A binder for this SycD family type III secretion chaperone, from Gammaproteobacteria, faces a surface of mixed chemistry. Aliphatic and aromatic side chains lie beside charged ones, so covering the nonpolar groups risks taking water away from charges that then need a partner.

Target sequence: MKEHEFETLQEYLQQGGSIKMLGDIDQHDLDLLSRYGSQLMNYGDYEGAKRIFYLLMRVDQWNSDYFFALGTCCQQLKQHEEAIFCFSRAGIINIEDPRSPYYAGKSYLEVGNIHYAAKSFQAAIRVCNCHSDNNWDEIAQLAKQALAPLLKEVQDV

Starting design, an 84-residue minibinder with four helices: MSDYFEELEELYEEIVQMVKNGEDIDDIDEVLDEFDEEFELIYQELGLDIDDDDEFEAFKEEVKESIKEGKLIDLEEILKRLNN

Predicted complex (target, then binder):
Amino acid sequence: MKEHEFETLQEYLQQGGSIKMLGDIDQHDLDLLSRYGSQLMNYGDYEGAKRIFYLLMRVDQWNSDYFFALGTCCQQLKQHEEAIFCFSRAGIINIEDPRSPYYAGKSYLEVGNIHYAAKSFQAAIRVCNCHSDNNWDEIAQLAKQALAPLLKEVQDV
Amino acid sequence: MSDYFEELEELYEEIVQMVKNGEDIDDIDEVLDEFDEEFELIYQELGLDIDDDDEFEAFKEEVKESIKEGKLIDLEEILKRLNN
């Protein structure tokens, strides 16, 4: 019996270890599946793409690109609560990328949560300012444009 | 790969091969269902939570613990910075 191995594996996974690191999972195969998921999205098969990126996320939960793609699929499927969850996880994993809070904000708008939409767009702007050497000017401008009417609406209500 | 994950790895490799062969997504989806079932069984046997609808706090705590050596800051903390 592998009782010691079981306990070691359990601790590893509880601490956030990935199946990718445990197995002989080739990055080339993960990249192949990622491209396939992207092709499904390009063809408008967001349900199929979501299934592929969900697999990728379970195999390597620390790749923010998989969560970001999942969020995009969910957003296209009008599953905005799930999209917000995915974009939030992507943002936690890759704090330097302001696109995650920006797209979370868009989904908050779709569900009518003006307060959190504004907070999300403000977070995107903050990340852009903290990493100005990464050329995030376009995301910053989009987030500011989205934020402006929300601040007026809160004041008018 | 650990013998504990042997069936999961075989299903993964089958999915990869089906994609390489250009098989229909509906056929791949059946193997994806088998992968999901095996994944849940293994995690359940290990006493691990897989998913719930309100995972923000659980995921946040897991990420914090995993990244004490890393670069991640949670989304709630970013939002707090903007409200100050």

All structures and effects on binding described here come from computation, not from measurement. Each mutant is made from the baseline, the best design up to that point, and substitutions always refer to the binder.

## Mutant 1: N83E

N83E is predicted to leave binding essentially unchanged. The helix 4 asparagine has no lasting target contact, and the glutamate only grazes target R126, without forming a salt bridge.

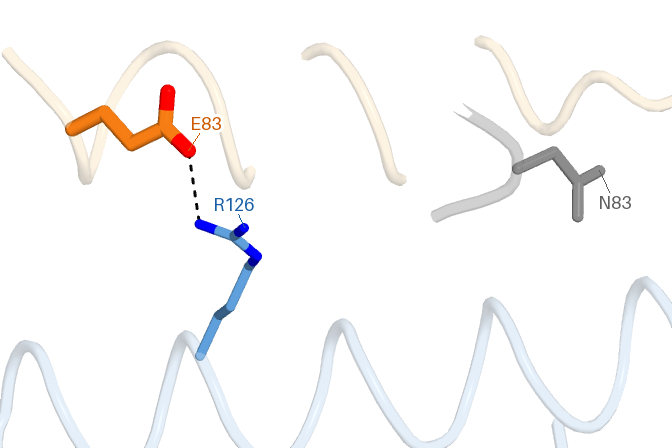
N83E beside target R126, with the old side chain gray, the new one orange and the target blue. These views use one predicted model apiece and draw its polar contacts as dashes; only those that persist from model to model count as bonds in the text.

## Mutant 2: S66Y/D74W

S66Y/D74W is computed to be strongly unfavorable. Neither original residue steadily engages the target, and the mutant cannot be placed reliably. Two bulky rings may disturb the arrangement of helices 3 and 4, but the contacts offer no explanation.

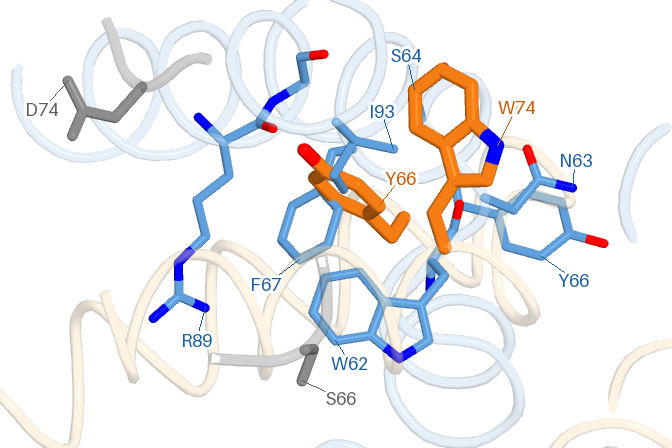
S66Y/D74W overlaid on the baseline pose, near target W62, Y66, F67 and R89.

## Mutant 3: E40F/F59V

E40F/F59V is computed to be roughly neutral. Binder position 40 loses its salt bridge to target R58, while V59 gains packing against target F85. In the shifted pose, binder D53 pairs with R58 and hydrogen-bonds to target Y54, perhaps offsetting the loss.

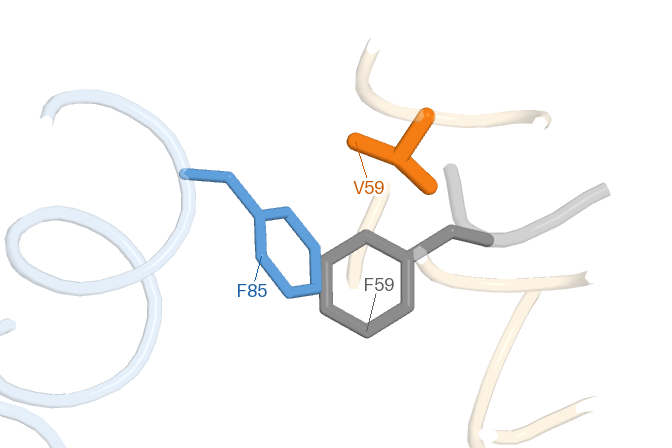
F59V beside target F85.

## Mutant 4: L72Y/L82R

L72Y/L82R is predicted to bind about as tightly as the baseline. The leucines' contacts with target I92 and R126 disappear as the pose moves. Binder Y72 makes a backbone hydrogen bond with target Y116, and R82 finds no steady partner.

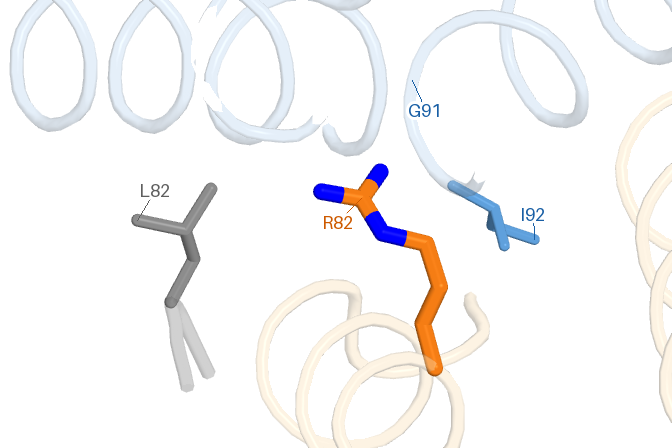
L82R with target G91 and I92.

## Mutant 5: D74N

D74N has no appreciable effect on predicted binding. The aspartate has no regular partner, and the neutral amide's new backbone hydrogen bond with target Y116 apparently adds little.

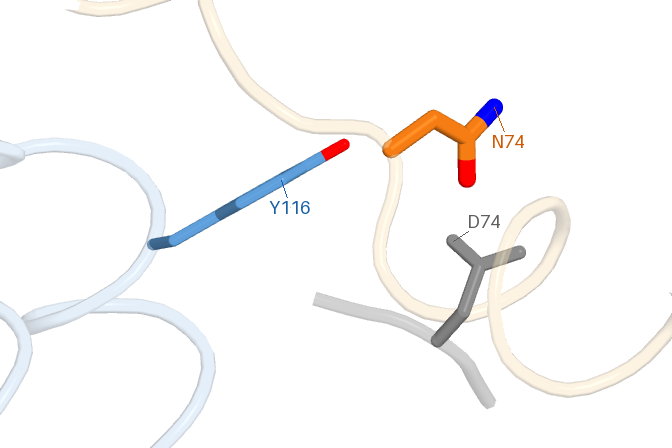
D74N beside target Y116.

## Mutant 6: L8R

L8R is predicted to destabilize the complex greatly. The helix 1 leucine merely brushes target I19, yet arginine leaves no dependable pose. A charge may be poorly tolerated among the nonpolar groups here, or may upset the binder's own packing.

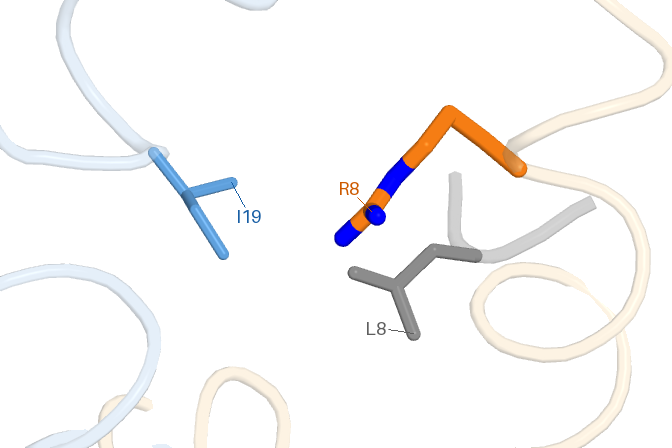
L8R overlaid on the baseline pose, beside target I19.

## Mutant 7: L48K

The L48K mutant is predicted to bind more weakly. This loop leucine rests against target L13 and Q14. The mutant's placement is uncertain, but lysine is plausibly a poorer cover for that patch because its charged tip needs water.

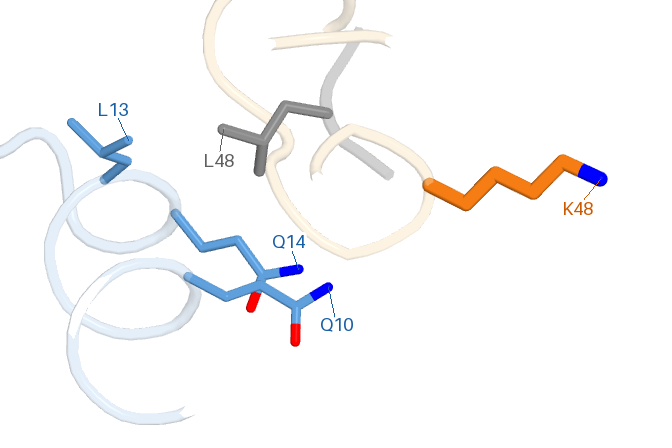
L48K overlaid on the baseline pose, with target Q10, L13 and Q14.

## Mutant 8: D29P

D29P is computed to be highly unfavorable. Binder D29, in helix 2, forms a salt bridge with target R51, and no clear binding mode emerges after its replacement. Proline removes both the charge and a backbone hydrogen-bond donor, so lost pairing and helix distortion could each contribute.

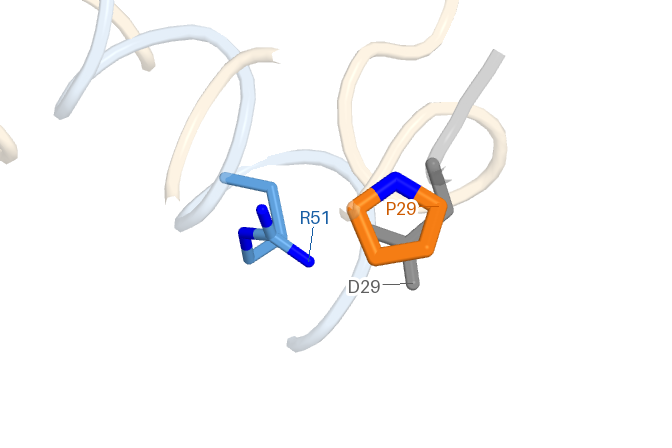
D29P overlaid on the baseline pose, beside target R51.

## Mutant 9: L32I

L32I is predicted to stabilize the complex and replaces the starting design as the baseline. Leucine contacts target R51 and L55, whereas isoleucine keeps only R51. Elsewhere, binder Y12, I25 and D29 gain packing against target V59, I52 and R51, respectively, although binder D36 loses its salt bridges to target R51 and R58. Moving the side chain's branch toward the backbone seems to let helices 1 and 2 seat more closely.

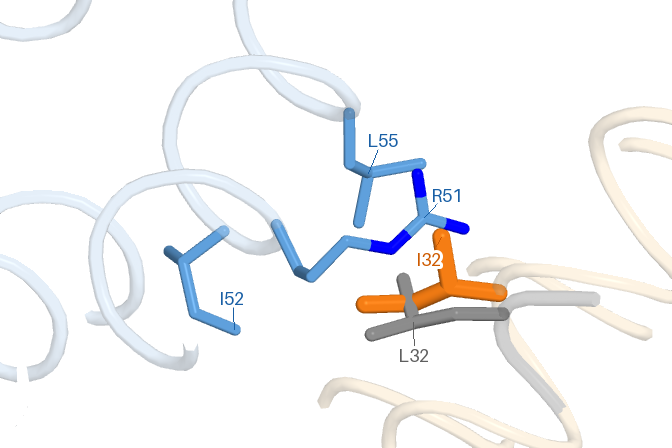
L32I among target R51, I52 and L55.

## Mutant 10: D36K/D74S

D36K/D74S is predicted to bind far more weakly. In the baseline, binder D36 touches and hydrogen-bonds to target Y54, while D74 has no steady contact. The mutant lacks a reliable pose. Repulsion between the lysine and nearby target R58 is plausible, though the two substitutions are not separated.

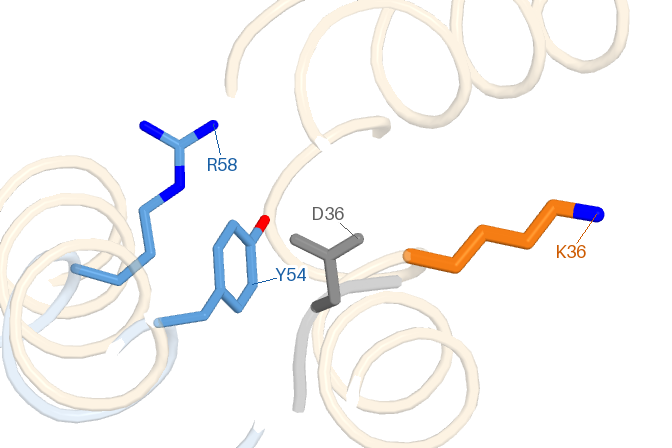
D36K overlaid on the baseline pose, with target Y54 and R58.

## Mutant 11: I32E/I73Y

I32E/I73Y is predicted to destabilize the complex severely. Binder I32 lies against target R51, and I73 only skims target Y108. Either a charge at a packed position or extra bulk in helix 4 could explain why the mutant has no convincing placement.

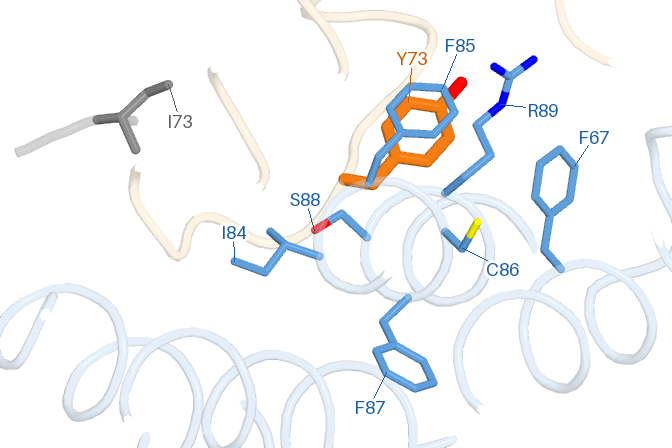
I73Y overlaid on the baseline pose, near target F67, F85 and R89.

## Mutant 12: I32D

I32D alone is computed to be strongly unfavorable. An acid might seem a natural partner for target R51, which the isoleucine contacts, but no trustworthy pose results. With target I52 and L55 close by, this position probably needs nonpolar packing, and a carboxylate would be costly to desolvate.

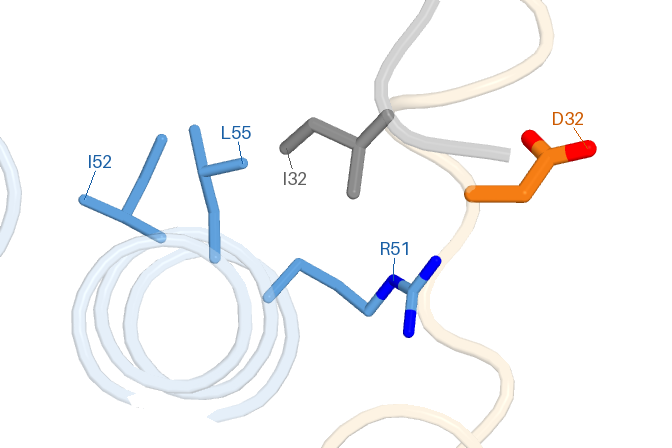
I32D overlaid on the baseline pose, among target R51, I52 and L55.

## Mutant 13: I67V

The I67V mutant is predicted to bind more tightly, and the substitution is carried forward with L32I. The helix 3 isoleucine grazes target E81, while valine makes no persistent contact. The pose changes, but these contacts do not account for the gain.

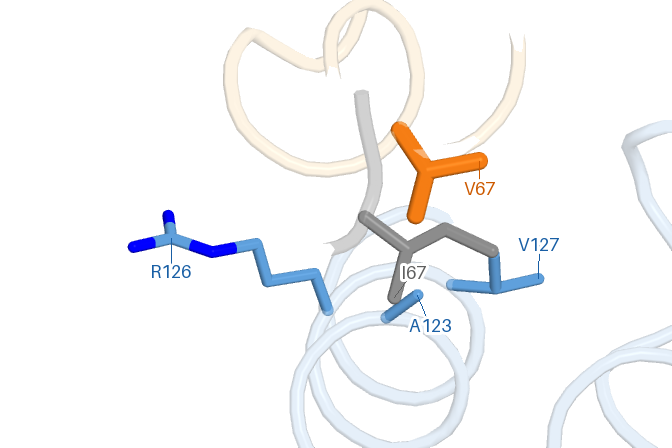
I67V with target A123, R126 and V127.

## Mutant 14: I32V

With I32V, the design is predicted to bind much more weakly. Packing against target R51 dwindles to glancing contact with R51 and I52. As the pose shifts, binder Y12 leaves target V59, and binder I25 leaves target G48 and I52. New salt bridges from binder D36 and E40 to target R58 do not make up the difference, suggesting that isoleucine's extra carbon supports packing beyond its own site.

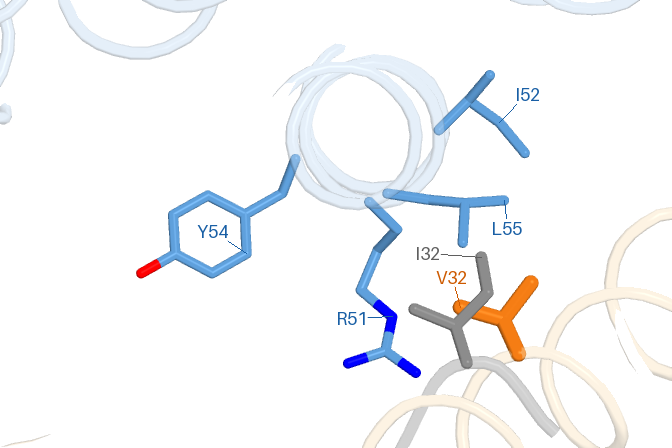
I32V among target R51, I52, Y54 and L55.

## Mutant 15: L8K/K60R

L8K/K60R is computed to be very unfavorable. Binder L8 lightly touches target I19, K60 has no steady partner, and the mutant's pose is unresolved. The resemblance to L8R suggests that positive charge at position 8 is harmful, although K60R may contribute.

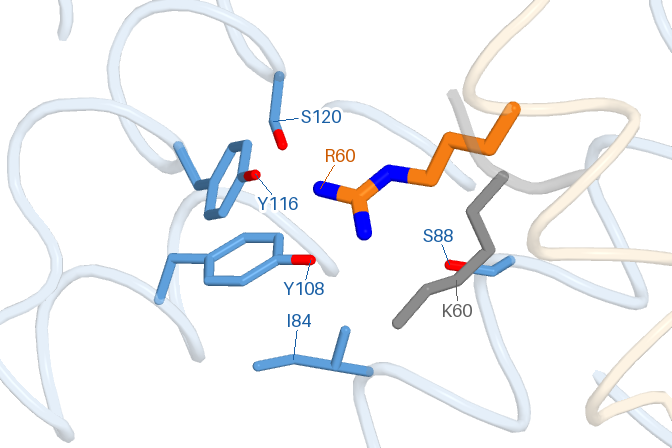
K60R overlaid on the baseline pose, near target I84, S88, Y108 and Y116.

## Mutant 16: F56D

F56D leaves predicted binding about the same. The helix 3 ring covers target F85, R89 and I92, none of which the aspartate engages. In the altered pose, binder D36 trades target Y54 for salt bridges to R51 and R58, and binder E40 also pairs with R58, possibly compensating.

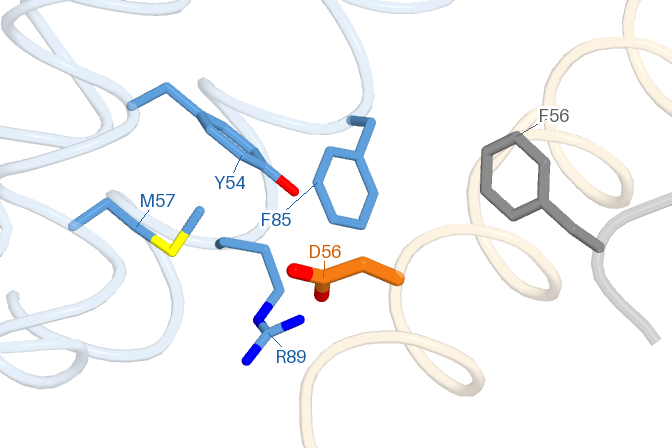
F56D with target Y54, M57, F85 and R89.

## Mutant 17: E9F

E9F is computed to be favorable and joins the baseline. The helix 1 glutamate scarcely reaches target G23 and D24, whereas phenylalanine nestles against target I19, G23 and I25. Added nonpolar contact and removal of an acid near D24 may both help. The pose also adjusts, with binder D36 exchanging target Y54 for salt bridges to R51 and R58, and binder E40 pairing with R58. Binder Y12 loses contact with target D29.

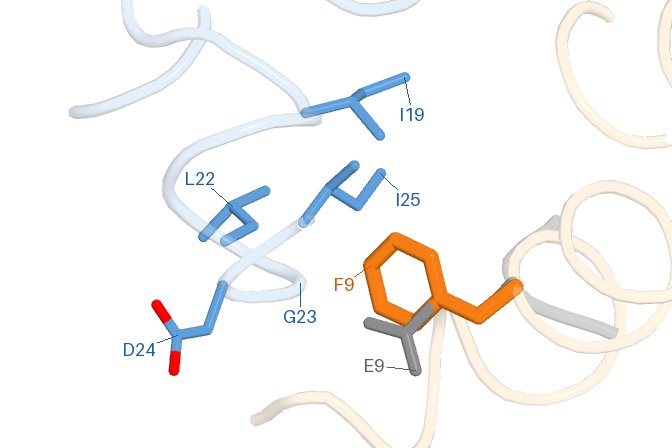
E9F among target I19, L22, G23, D24 and I25.

## Mutant 18: F59R/D74E

F59R/D74E is predicted to stabilize the complex, and both substitutions are kept. Binder F59 lies on target I84 and F85, but in the new pose R59 hydrogen-bonds to the backbone of target Q14 and rests against Q15. Position 74 loses its faint contact with target Y116. Binder D36 returns to target Y54 and binder I50 meets target R58, while the D36 and E40 salt bridges disappear. The arginine's contacts are a plausible source of the gain, but neither substitution is tested alone.

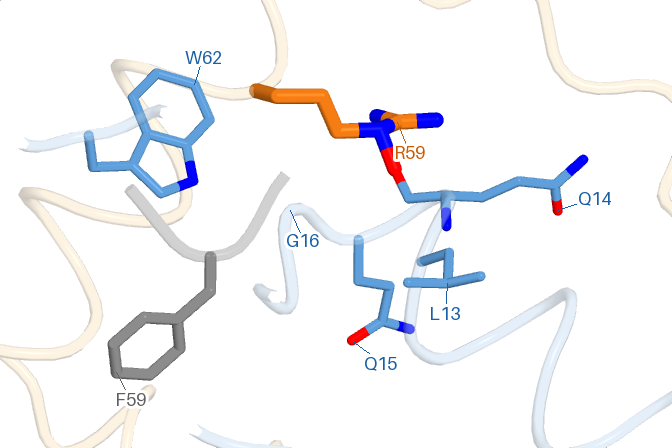
F59R with target L13, Q14, Q15, G16 and W62.

## What the target asks of a binder

The best design carries E9F/L32I/F59R/I67V/D74E. It has a confidently modelled interface and is predicted to bind far more tightly than the starting design.

Final sequence: MSDYFEELFELYEEIVQMVKNGEDIDDIDEVIDEFDEEFELIYQELGLDIDDDDEFEARKEEVKESVKEGKLIELEEILKRLNN

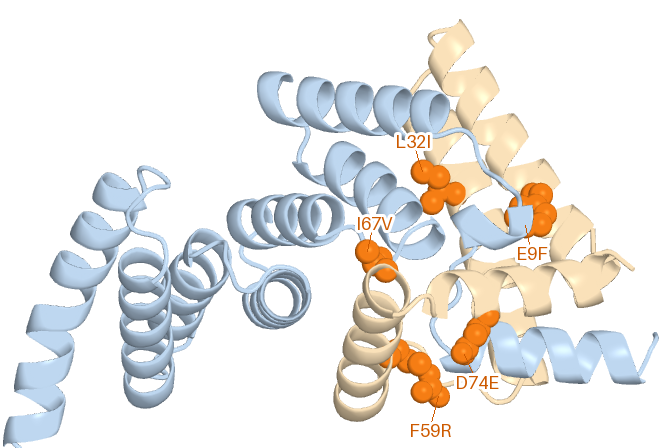
The final complex, with the target pale blue, the binder pale orange and the substituted side chains as orange spheres.

The predictions favor a broad nonpolar face on binder helices 1 and 2. Aromatic F5 and F9 cover target I19 and L22, while binder Y12 meets target I25, L30, L33 and V59. Binder I25 lies against target Y36, L40 and I52. Position 32 appears sensitive to exact shape, with isoleucine preferred to leucine and strongly preferred to valine or aspartate. Leucine suits positions 8 and 48.

Complementary polar groups border this face in the model. Binder D29 and D33 pair with target R51, binder D51 with target R58, and binder K20 with target D29, while binder D36 hydrogen-bonds to target Y54. Helices 3 and 4 offer less certain guidance because their partners vary: helix 4 starts near target A123 and R126 but ends against the target's N-terminal region.

The predictions argue against positive charge at binder positions 8 and 48 (and possibly 36), proline at 29, a smaller or acidic residue at 32, and paired bulky rings at 66 and 74. They favor preserving close nonpolar packing on helices 1 and 2 over collecting extra salt bridges.